User: The target is [Ribosomal protein bS18]-alanine N-acetyltransferase from Burkholderiales.

Target sequence: MNAVVSPSTPPEPGPGPDDARLQRLVLVNAADELRLRDLMDIETASYTHPWTRGNFADSVHNGYLVELLMAGERILGYFVAMKGVGEVHLLNITVAPDQRGQGWSRVMLDALALWSRGEGAQQLWLEVRQSNDRARAIYERYGFQVVGERKRYYPVSWTKREDAIVMSLDLQTPALPAA

Starting binder: VRERFEILDPDSDDVIDVIELEVPDGVDDFRALASLVLRRVKRPYRSANGFPVLRFRFRGRERRIPVPQQ

Predicted structure:
């Protein structure tokens, strides 16, 4: 899992950042279908190999945690996580390109970690492209540690693949103030 | 107890791998086992739609997990 960070400098936050809320995507009404459409615009803009709309719909229908970070009706970011036995697996975490650089990934990781501890998870897992230095730095700063790799895991082109770095966060270690 | 999980080709019903995982006694939640399967698969397989998915079957039940986004 990782996010593509676009080089943008959004203006100072208005009322939206102070009013940011997490909202679960459940796809049971028209409003959620519009939110999925808006989510897909962000996903497509963020990745060379975006998830499909069906991947998100399947995640909802499979009971995975699909959360939107919202300011009013605007999506600031989103994440998808799958609960396991004593663990949680982060499948996707993405900040809207025009909202990057404002700490929203930390906000979503904090919410996920809190939820994961409440669910009894001891570890939070993710995968990230070997080449995605920015995402890896974000995860390392948050406290994730590299625990392995998977060879040729991610597509690069029709004929080429790239390794994934597997990272883990120990949820039983108390959080420390940022140094 | 060790349990067998069949990994399926995303585009056909062919079994392309079998993995064995230690599943604690009393764990009945198929959804909870998906994370363990995802951690053990070596490489996800390409879907006809272009994004790799993990497709697996356990005790006749099937689940699809999109490969974690980069």
């Amino acid at each position: 899992m990782n996010a593509v960070v676009s080089p943008s400098t959004p203006p100072e936050p208005g009322p939206g950042p102070d009013d940011a809320r997490l909202q679960r995507l459940v796809l049971v009404n028209a409003a959620d279908e519009l939110r999925l459409r808006d989510l897909m615009d962000i996903e497509t803009a963020s990745y060379t190999h975006p998830w499909t709309r069906g991947n998100f719909a399947d995640s909802v229908h499979n009971g995975y945690l699909v959360e939107l970070l919202m300011a009013g009706e605007r999506i600031l970011g989103y994440f998808v996580a799958m609960k396991g036995v004593g663990e949680v697996h982060l499948l996707n975490i993405t900040v809207a390109p025009d909202q990057r650089g404002q700490g929203w990934s930390r906000v979503m990781l904090d919410a996920l970690a809190l939820w994961s501890r409440g669910e009894g998870a001891q570890q939070l897992w993710l995968e990230v492209r070997q080449s995605n230095d920015r995402a890896r730095a974000i995860y390392e700063r948050y406290g994730f540690q590299v625990v392995g790799e998977r060879k040729r895991y991610y597509p690069v082109s029709w004929t080429k693949r790239e390794d994934a770095i597997v990272m883990s966060l120990d949820l039983q270690t108390p959080a420390l103030p940022a140094a | 107890v060790r349990e067998r999980f069949e990994i399926l080709d995303p585009d056909s019903d062919d079994v392309i791998d079998v993995i064995e995982l230690e599943v604690p006694d009393g764990v009945d939640d198929f959804r909870a086992l998906a994370s363990l399967v995802l951690r053990r698969v070596k490489r996800p397989y390409r879907s006809a739609n272009g994004f790799p998915v993990l497709r697996f079957r356990f005790r006749g039940r099937e689940r699809r997990i999109p490969v974690p986004q980069q």

All structures and effects on binding here are computed, with outcomes resting on an interface score rather than an experiment.

User: The first step edits the binder's helix with Arg31Gln and Leu38Met. What happens?

Advisor: The score is essentially unchanged, so the starting design stays. Gln31 trades arginine's hydrogen bond to target Asn62 for packing on target Tyr64. Met38 keeps leucine's contacts with target Met82 and His89 and reaches Leu91, but loses a backbone hydrogen bond to Arg150.

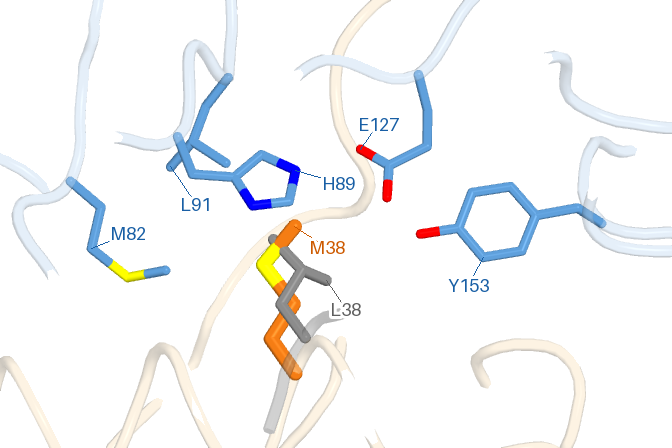
Leu38Met near target Met82, His89 and Leu91, with the old side chain gray, the new one orange and target residues blue. Only one of the repeated predictions is pictured each time, with dashes for its possible hydrogen bonds; the text counts only contacts that most of the models share.

User: What about Ala32Val, Pro52Leu and Pro66Glu?

Advisor: This is expected to reduce affinity sharply, and is discarded. The variant has no reliable binding pose, so its contacts cannot be read. Originally, helix residue Ala32 touches target Gly84, while the strand prolines 52 and 66 rest on target Pro155 and Trp51, respectively. A charge beside that tryptophan could be costly, but no edit is isolated.

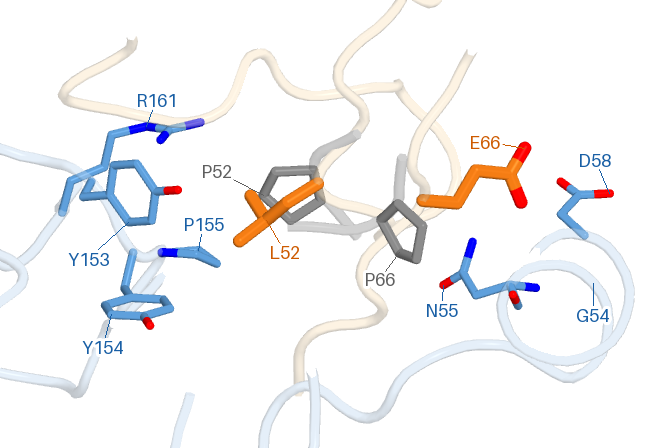
Pro66Glu and Pro52Leu, overlaid on the earlier pose, near target Asn55, Asp58 and Pro155.

User: And Pro66Leu with Gln69Trp?

Advisor: The modelled interface deteriorates badly, with no dependable pose. In the starting design, which stays, Gln69 in the binder's tail hydrogen-bonds to target Glu43 and the backbones of His49 and Leu91. Tryptophan may be too bulky there, and leucine lacks the ring that restrains the backbone at 66.

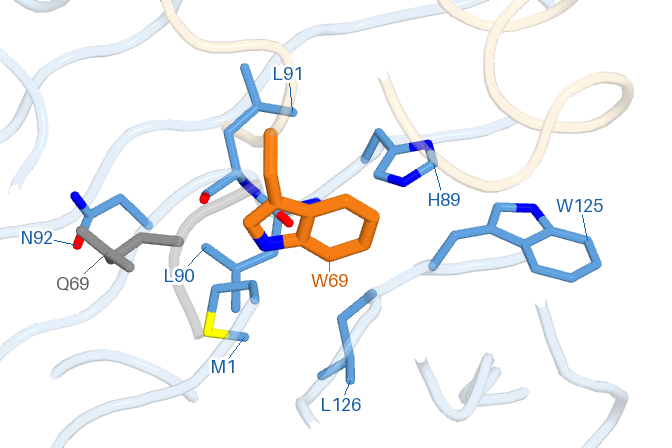
Gln69Trp, overlaid on the earlier pose, near target His89, Leu91 and Asn92.

User: How do Ser35Ala, Pro44Lys and Phe51Lys fare?

Advisor: They are inferior by the score and are dropped. The pose is uncertain, leaving only the old contacts to consider: Ser35 hydrogen-bonds to target Glu87, Phe51 covers target His49, Pro50 and Trp51, and loop residue Pro44 meets target Tyr153. Lysine at 44 might be repelled by nearby target Arg161.

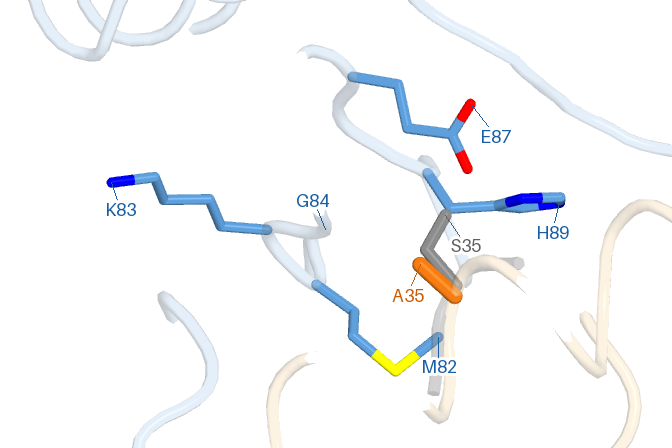
Ser35Ala near target Met82, Glu87 and His89.

User: What comes of Ala32Leu, Arg46Phe and Val67Ala?

Advisor: Together they are expected to enhance affinity, and become the best design so far. Leu32 extends its packing from target Gly84 to Lys83. Strand residue 46 leaves target Trp158 for Pro155 and sheds a positive charge near Arg161, plausibly easing repulsion. In the tail, Ala67 gives up packing on target Tyr153 and Tyr154 but keeps its backbone hydrogen bond to Trp51.

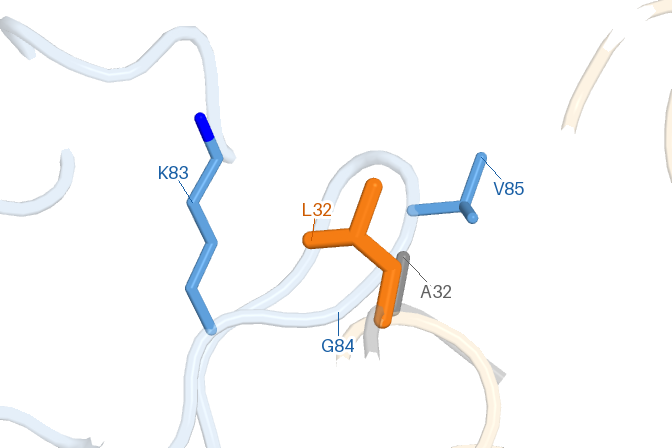
Ala32Leu beside target Lys83, Gly84 and Val85.

User: On that design, what do Arg64Lys and Gln69Trp do?

Advisor: The pair is far inferior by the score and is not kept. Strand residue 64 loses its backbone hydrogen bond to target Asn62. Trp69 lies against target His49, Trp51, Tyr154 and Pro155, but abandons Glu43, Tyr47 and Asn92, suggesting that it cannot fit where glutamine sits.

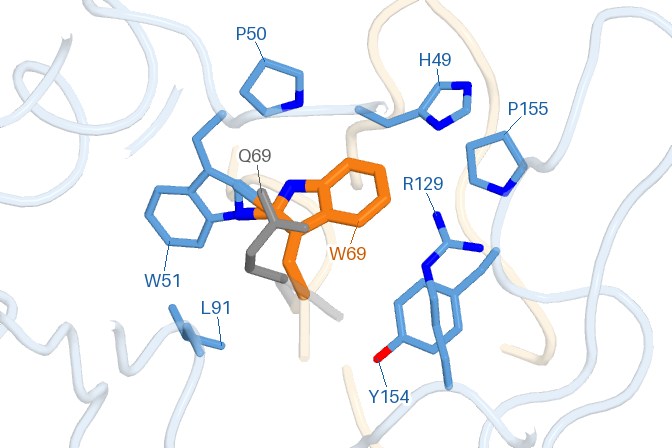
Gln69Trp among target His49, Trp51, Tyr154 and Pro155.

User: What about Phe51Gln and Leu54Val, which share a strand?

Advisor: The modelled interface improves, and both are carried forward. Gln51 leaves the target's His49–Trp51 stretch for Thr52, Gly54 and Asn55, and hydrogen-bonds to Asp58, a polar surface suited to an amide. Binder Pro52 gains a backbone hydrogen bond to target Asn55. Position 54 makes no lasting contact, though an indirect contribution is possible.

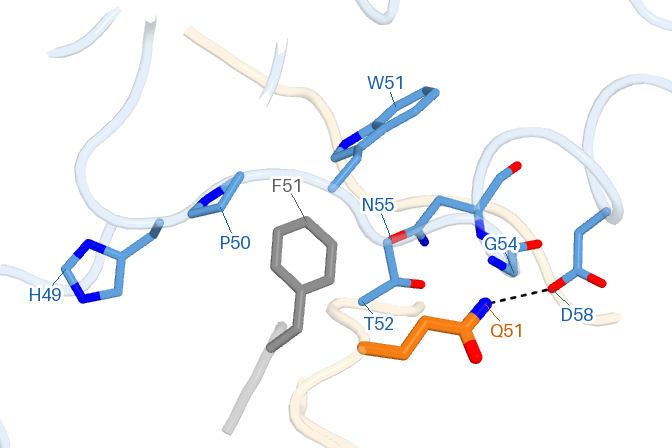
Phe51Gln near target Trp51, Gly54, Asn55 and Asp58.

User: And Pro44Ala with Pro52Leu?

Advisor: This step is superior by the score and becomes the best design so far. Unlike proline, Ala44 has a backbone NH, and it now forms a backbone hydrogen bond with target Tyr153. Leu52 keeps the bond to target Asn55 and adds nonpolar packing on Trp51, Tyr154 and Pro155. Its earlier showing may therefore reflect its companions or the different background.

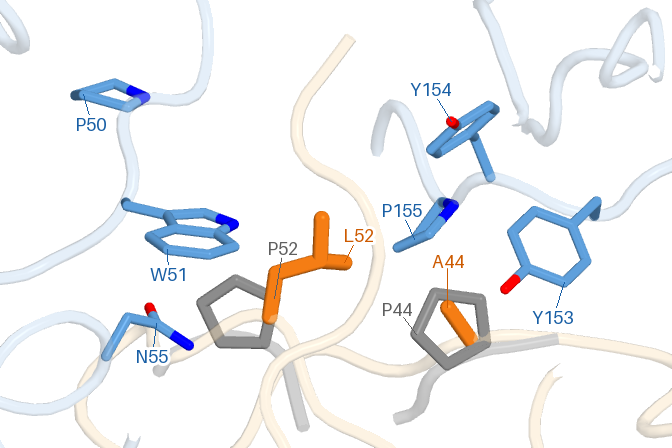
Pro52Leu and Pro44Ala around target Trp51, Tyr153 and Pro155.

User: What follows from Arg39Ala, Ala67Lys and Gln69Glu?

Advisor: They are expected to reduce affinity greatly, and none is retained. Ala39, in the helix, forfeits a salt bridge with target Glu87. Glu69 loses target Glu43 and sits by His49 and Arg129 instead, perhaps because a hydrogen-bond donor has become a like charge. Lys67 forms a salt bridge with target Glu127, which evidently does not compensate.

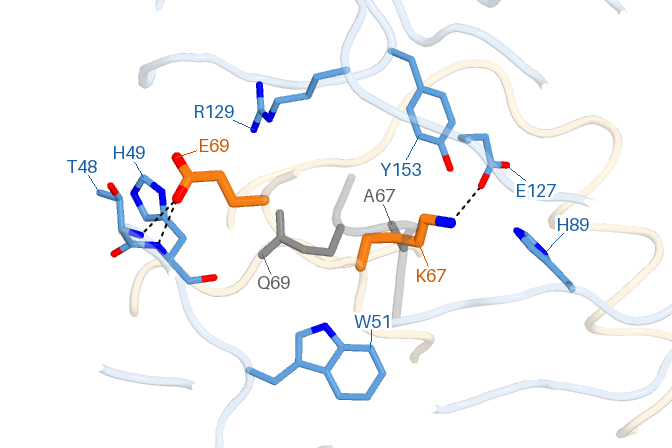
Gln69Glu and Ala67Lys near target His49, Glu127 and Arg129, with the old binder overlaid on the new pose.

User: How about Ser35Glu and Gln69Ala?

Advisor: Predicted affinity holds roughly level, so the best design so far stands. Ala69 loses the side-chain hydrogen bonds but still sits against target Trp51 and Asn92, keeping the backbone bond with Leu91. Glu35 packs more extensively than serine and hydrogen-bonds to target His89, though close to negative Glu87. The edits may offset each other, or both may be tolerated.

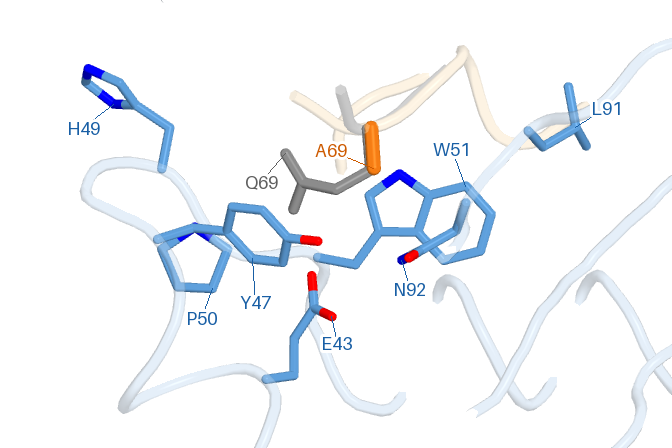
Gln69Ala among target Glu43, Trp51, Leu91 and Asn92.

User: What do Ile16Leu, Val27Leu and Leu38Tyr give?

Advisor: The modelled interface improves, making this the best design so far. Tyr38 retains packing on target Met82 and His89, adds Leu91 and Tyr64, and hydrogen-bonds to Tyr64. Methionine also reached Leu91 without a net gain, so the ring and hydroxyl may be what matters. Strand position 16 and loop position 27 have no persistent target contact, but their effects are not separated.

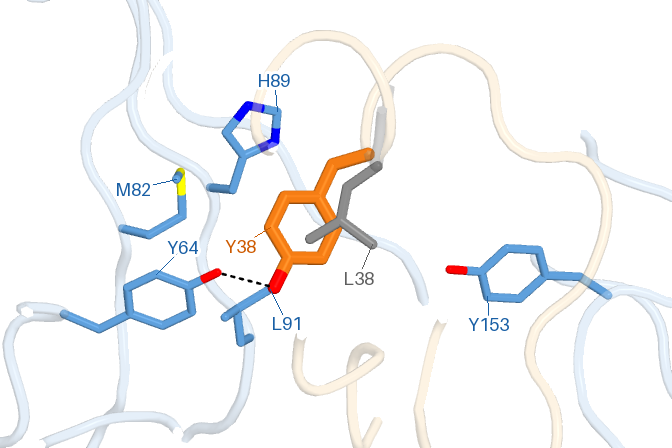
Leu38Tyr among target Tyr64, Met82, His89 and Leu91.

User: And Arg40Trp with Arg43Tyr?

Advisor: They are expected to reduce affinity and are set aside. Helix position 40 only grazes target Arg150 either way. Loop residue Tyr43 still packs on target Arg152 and Arg161 without the like charge, so local contacts do not explain the decline. Elsewhere, binder Ser35 loses its hydrogen bonds to target Glu87 and His89, as does Tyr38 with target Tyr64.

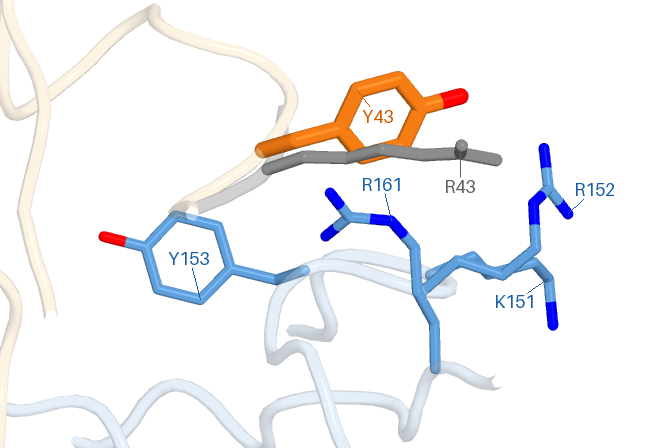
Arg43Tyr beside target Arg152 and Arg161.

User: What happens with Ala67Val and Gln69Leu?

Advisor: The modelled interface deteriorates severely, and the edits are dropped. Val67 restores the starting residue and keeps the backbone bond to target Trp51. Leu69 loses glutamine's hydrogen bonds, including the backbone one that alanine preserved, and shifts to target His49, Arg129 and Tyr154. A branched nonpolar side chain seems poorly matched to the original site.

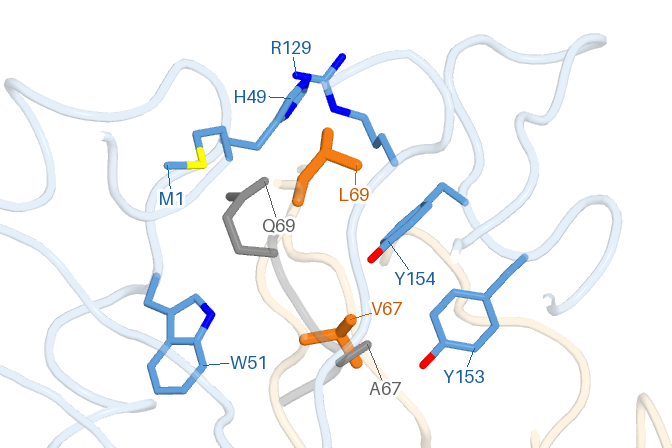
Gln69Leu and Ala67Val near target His49, Trp51 and Arg129, with the old binder overlaid on the new pose.

User: How do Leu32Val, Val41Ile and Leu52Met compare?

Advisor: By the score they are far inferior, and none is adopted. The shorter Val32 hardly reaches target Val85. Loop residue Ile41 touches target Tyr153 but loses the backbone bond to Arg150. Met52 keeps target Pro155 and gains His49, while losing Trp51 and Asn55. Though chemically conservative, the edits appear to unsettle a close fit.

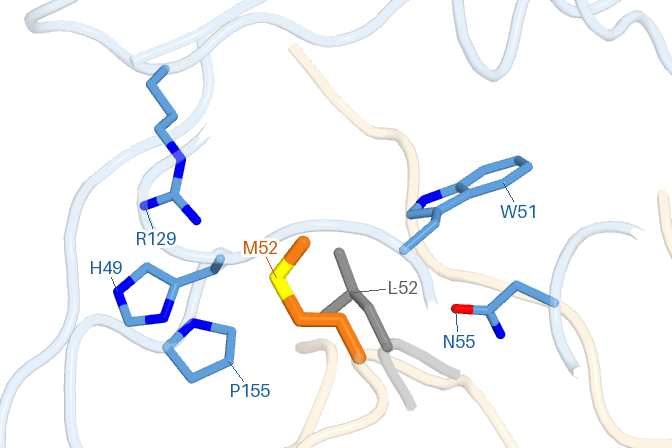
Leu52Met near target His49, Trp51, Asn55 and Pro155.

User: What about Arg64Lys, Pro66Asp and Gln69His?

Advisor: These are expected to reduce affinity substantially and are not kept. Arg64 now has a salt bridge with target Asp58, which lysine fails to maintain. Asp66 hydrogen-bonds to target Asn55 but gives up packing on Ser59 and Tyr64. His69 still bonds to target Glu43 yet loses the backbone link with Leu91, so reaching Glu43 seems insufficient.

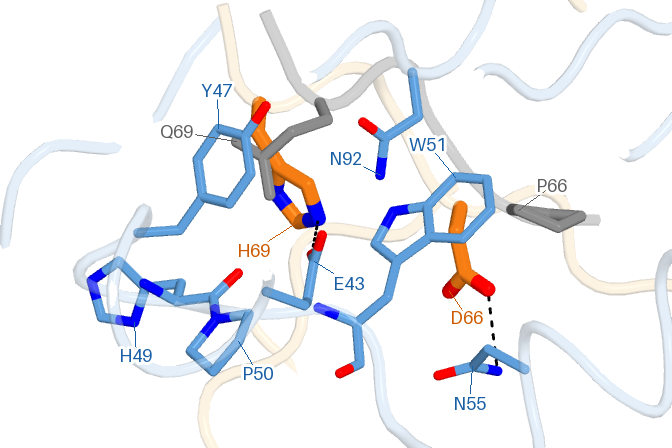
Gln69His and Pro66Asp near target Glu43, Trp51 and Asn55.

User: And Arg43Tyr with Gln70Phe?

Advisor: The modelled interface deteriorates markedly, so the best design so far remains. Terminal Gln70 hydrogen-bonds to target Tyr47, Tyr139 and the Ile93 backbone, while its own backbone bonds to Arg129 and Asn132. Phe70 packs in that area but makes none of those bonds, a likely cause. Tyr43 adds a hydrogen bond to target Arg152, without rescuing the pair.

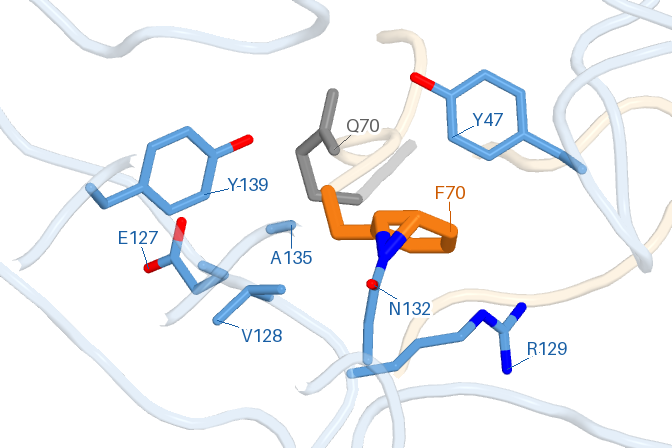
Gln70Phe among target Tyr47, Arg129, Asn132 and Tyr139.

User: What is the effect of Leu32Ala, Tyr45Ser and Arg64Glu?

Advisor: The result is much inferior by the score and is discarded. Ala32 no longer reaches target Val85, and strand residue Ser45 largely loses tyrosine's packing on target Arg161. Glu64 removes the salt bridge with target Asp58, whose charge it shares. Each edit gives something up, so the cost cannot be assigned to one.

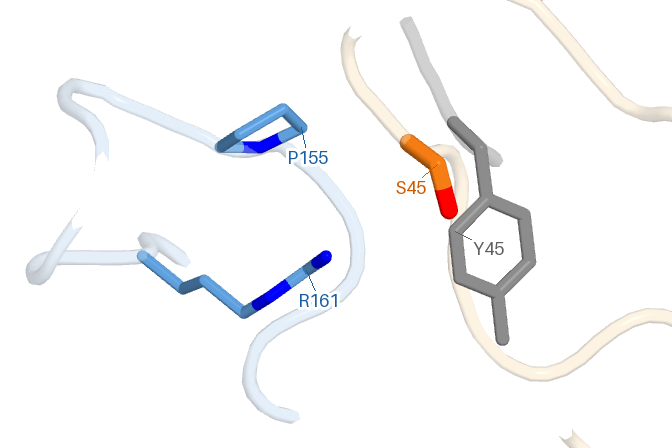
Tyr45Ser near target Pro155 and Arg161.

User: How about Lys42Glu, Phe46His and Arg64Met?

Advisor: They are expected to reduce affinity and are not carried forward. Loop position 42 only brushes the target with either charge. His46 keeps target Pro155 but loses His49, and neutral Met64 cannot form the salt bridge with target Asp58. Those losses plausibly explain the decline.

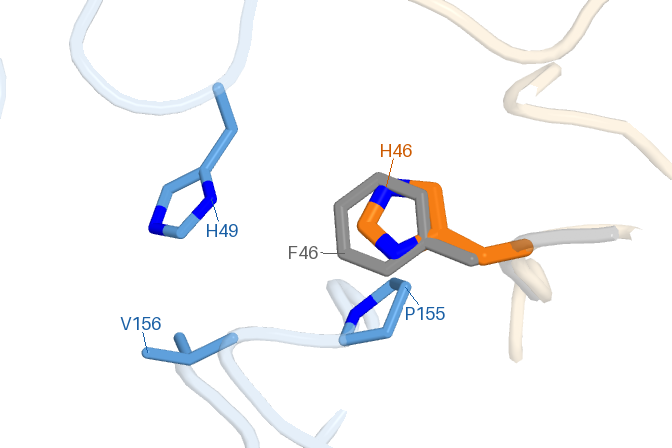
Phe46His near target His49, Pro155 and Val156.

User: Which design is best overall?

Advisor: The one from the Ile16Leu, Val27Leu and Leu38Tyr step, which also carries Ala32Leu, Pro44Ala, Arg46Phe, Phe51Gln, Pro52Leu, Leu54Val and Val67Ala. It is far superior to the start by the score, with a confidently predicted interface.

Final binder: VRERFEILDPDSDDVLDVIELEVPDGLDDFRLLASLVYRRVKRAYFSANGQLVVRFRFRGRERRIPAPQQ

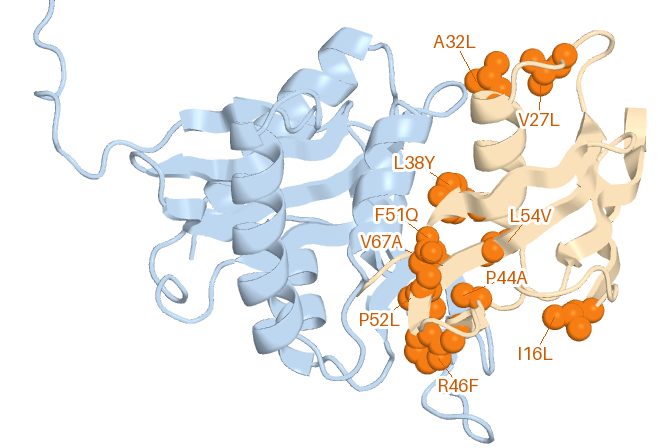
The final complex, target pale blue and binder pale orange, with side chains that differ from the start as orange spheres.

User: What does this target want from a binder?

Advisor: The predictions favor a tail held by hydrogen bonds, with binder Gln69 reaching target Glu43 and Leu91, and Gln70 reaching Tyr47 and Tyr139. Only alanine is tolerated among the replacements at 69, and that is alongside Ser35Glu.

On the binder's helix, they favor Tyr38 against target Tyr64, Met82 and His89, Arg39 paired with Glu87, and leucine's reach at 32. Elsewhere they favor a free backbone NH at 44 for target Tyr153, nonpolar Phe46 and Leu52 on Pro155, and Pro66 against Trp51. Polar Gln51 and positive Arg64 suit target Asp58.

Since edits come in groups, these preferences are inferences. The predictions argue against bulky, branched or acidic residues at 69, phenylalanine at 70, replacing Pro66 or Arg64, and adding packing at the expense of backbone hydrogen bonds.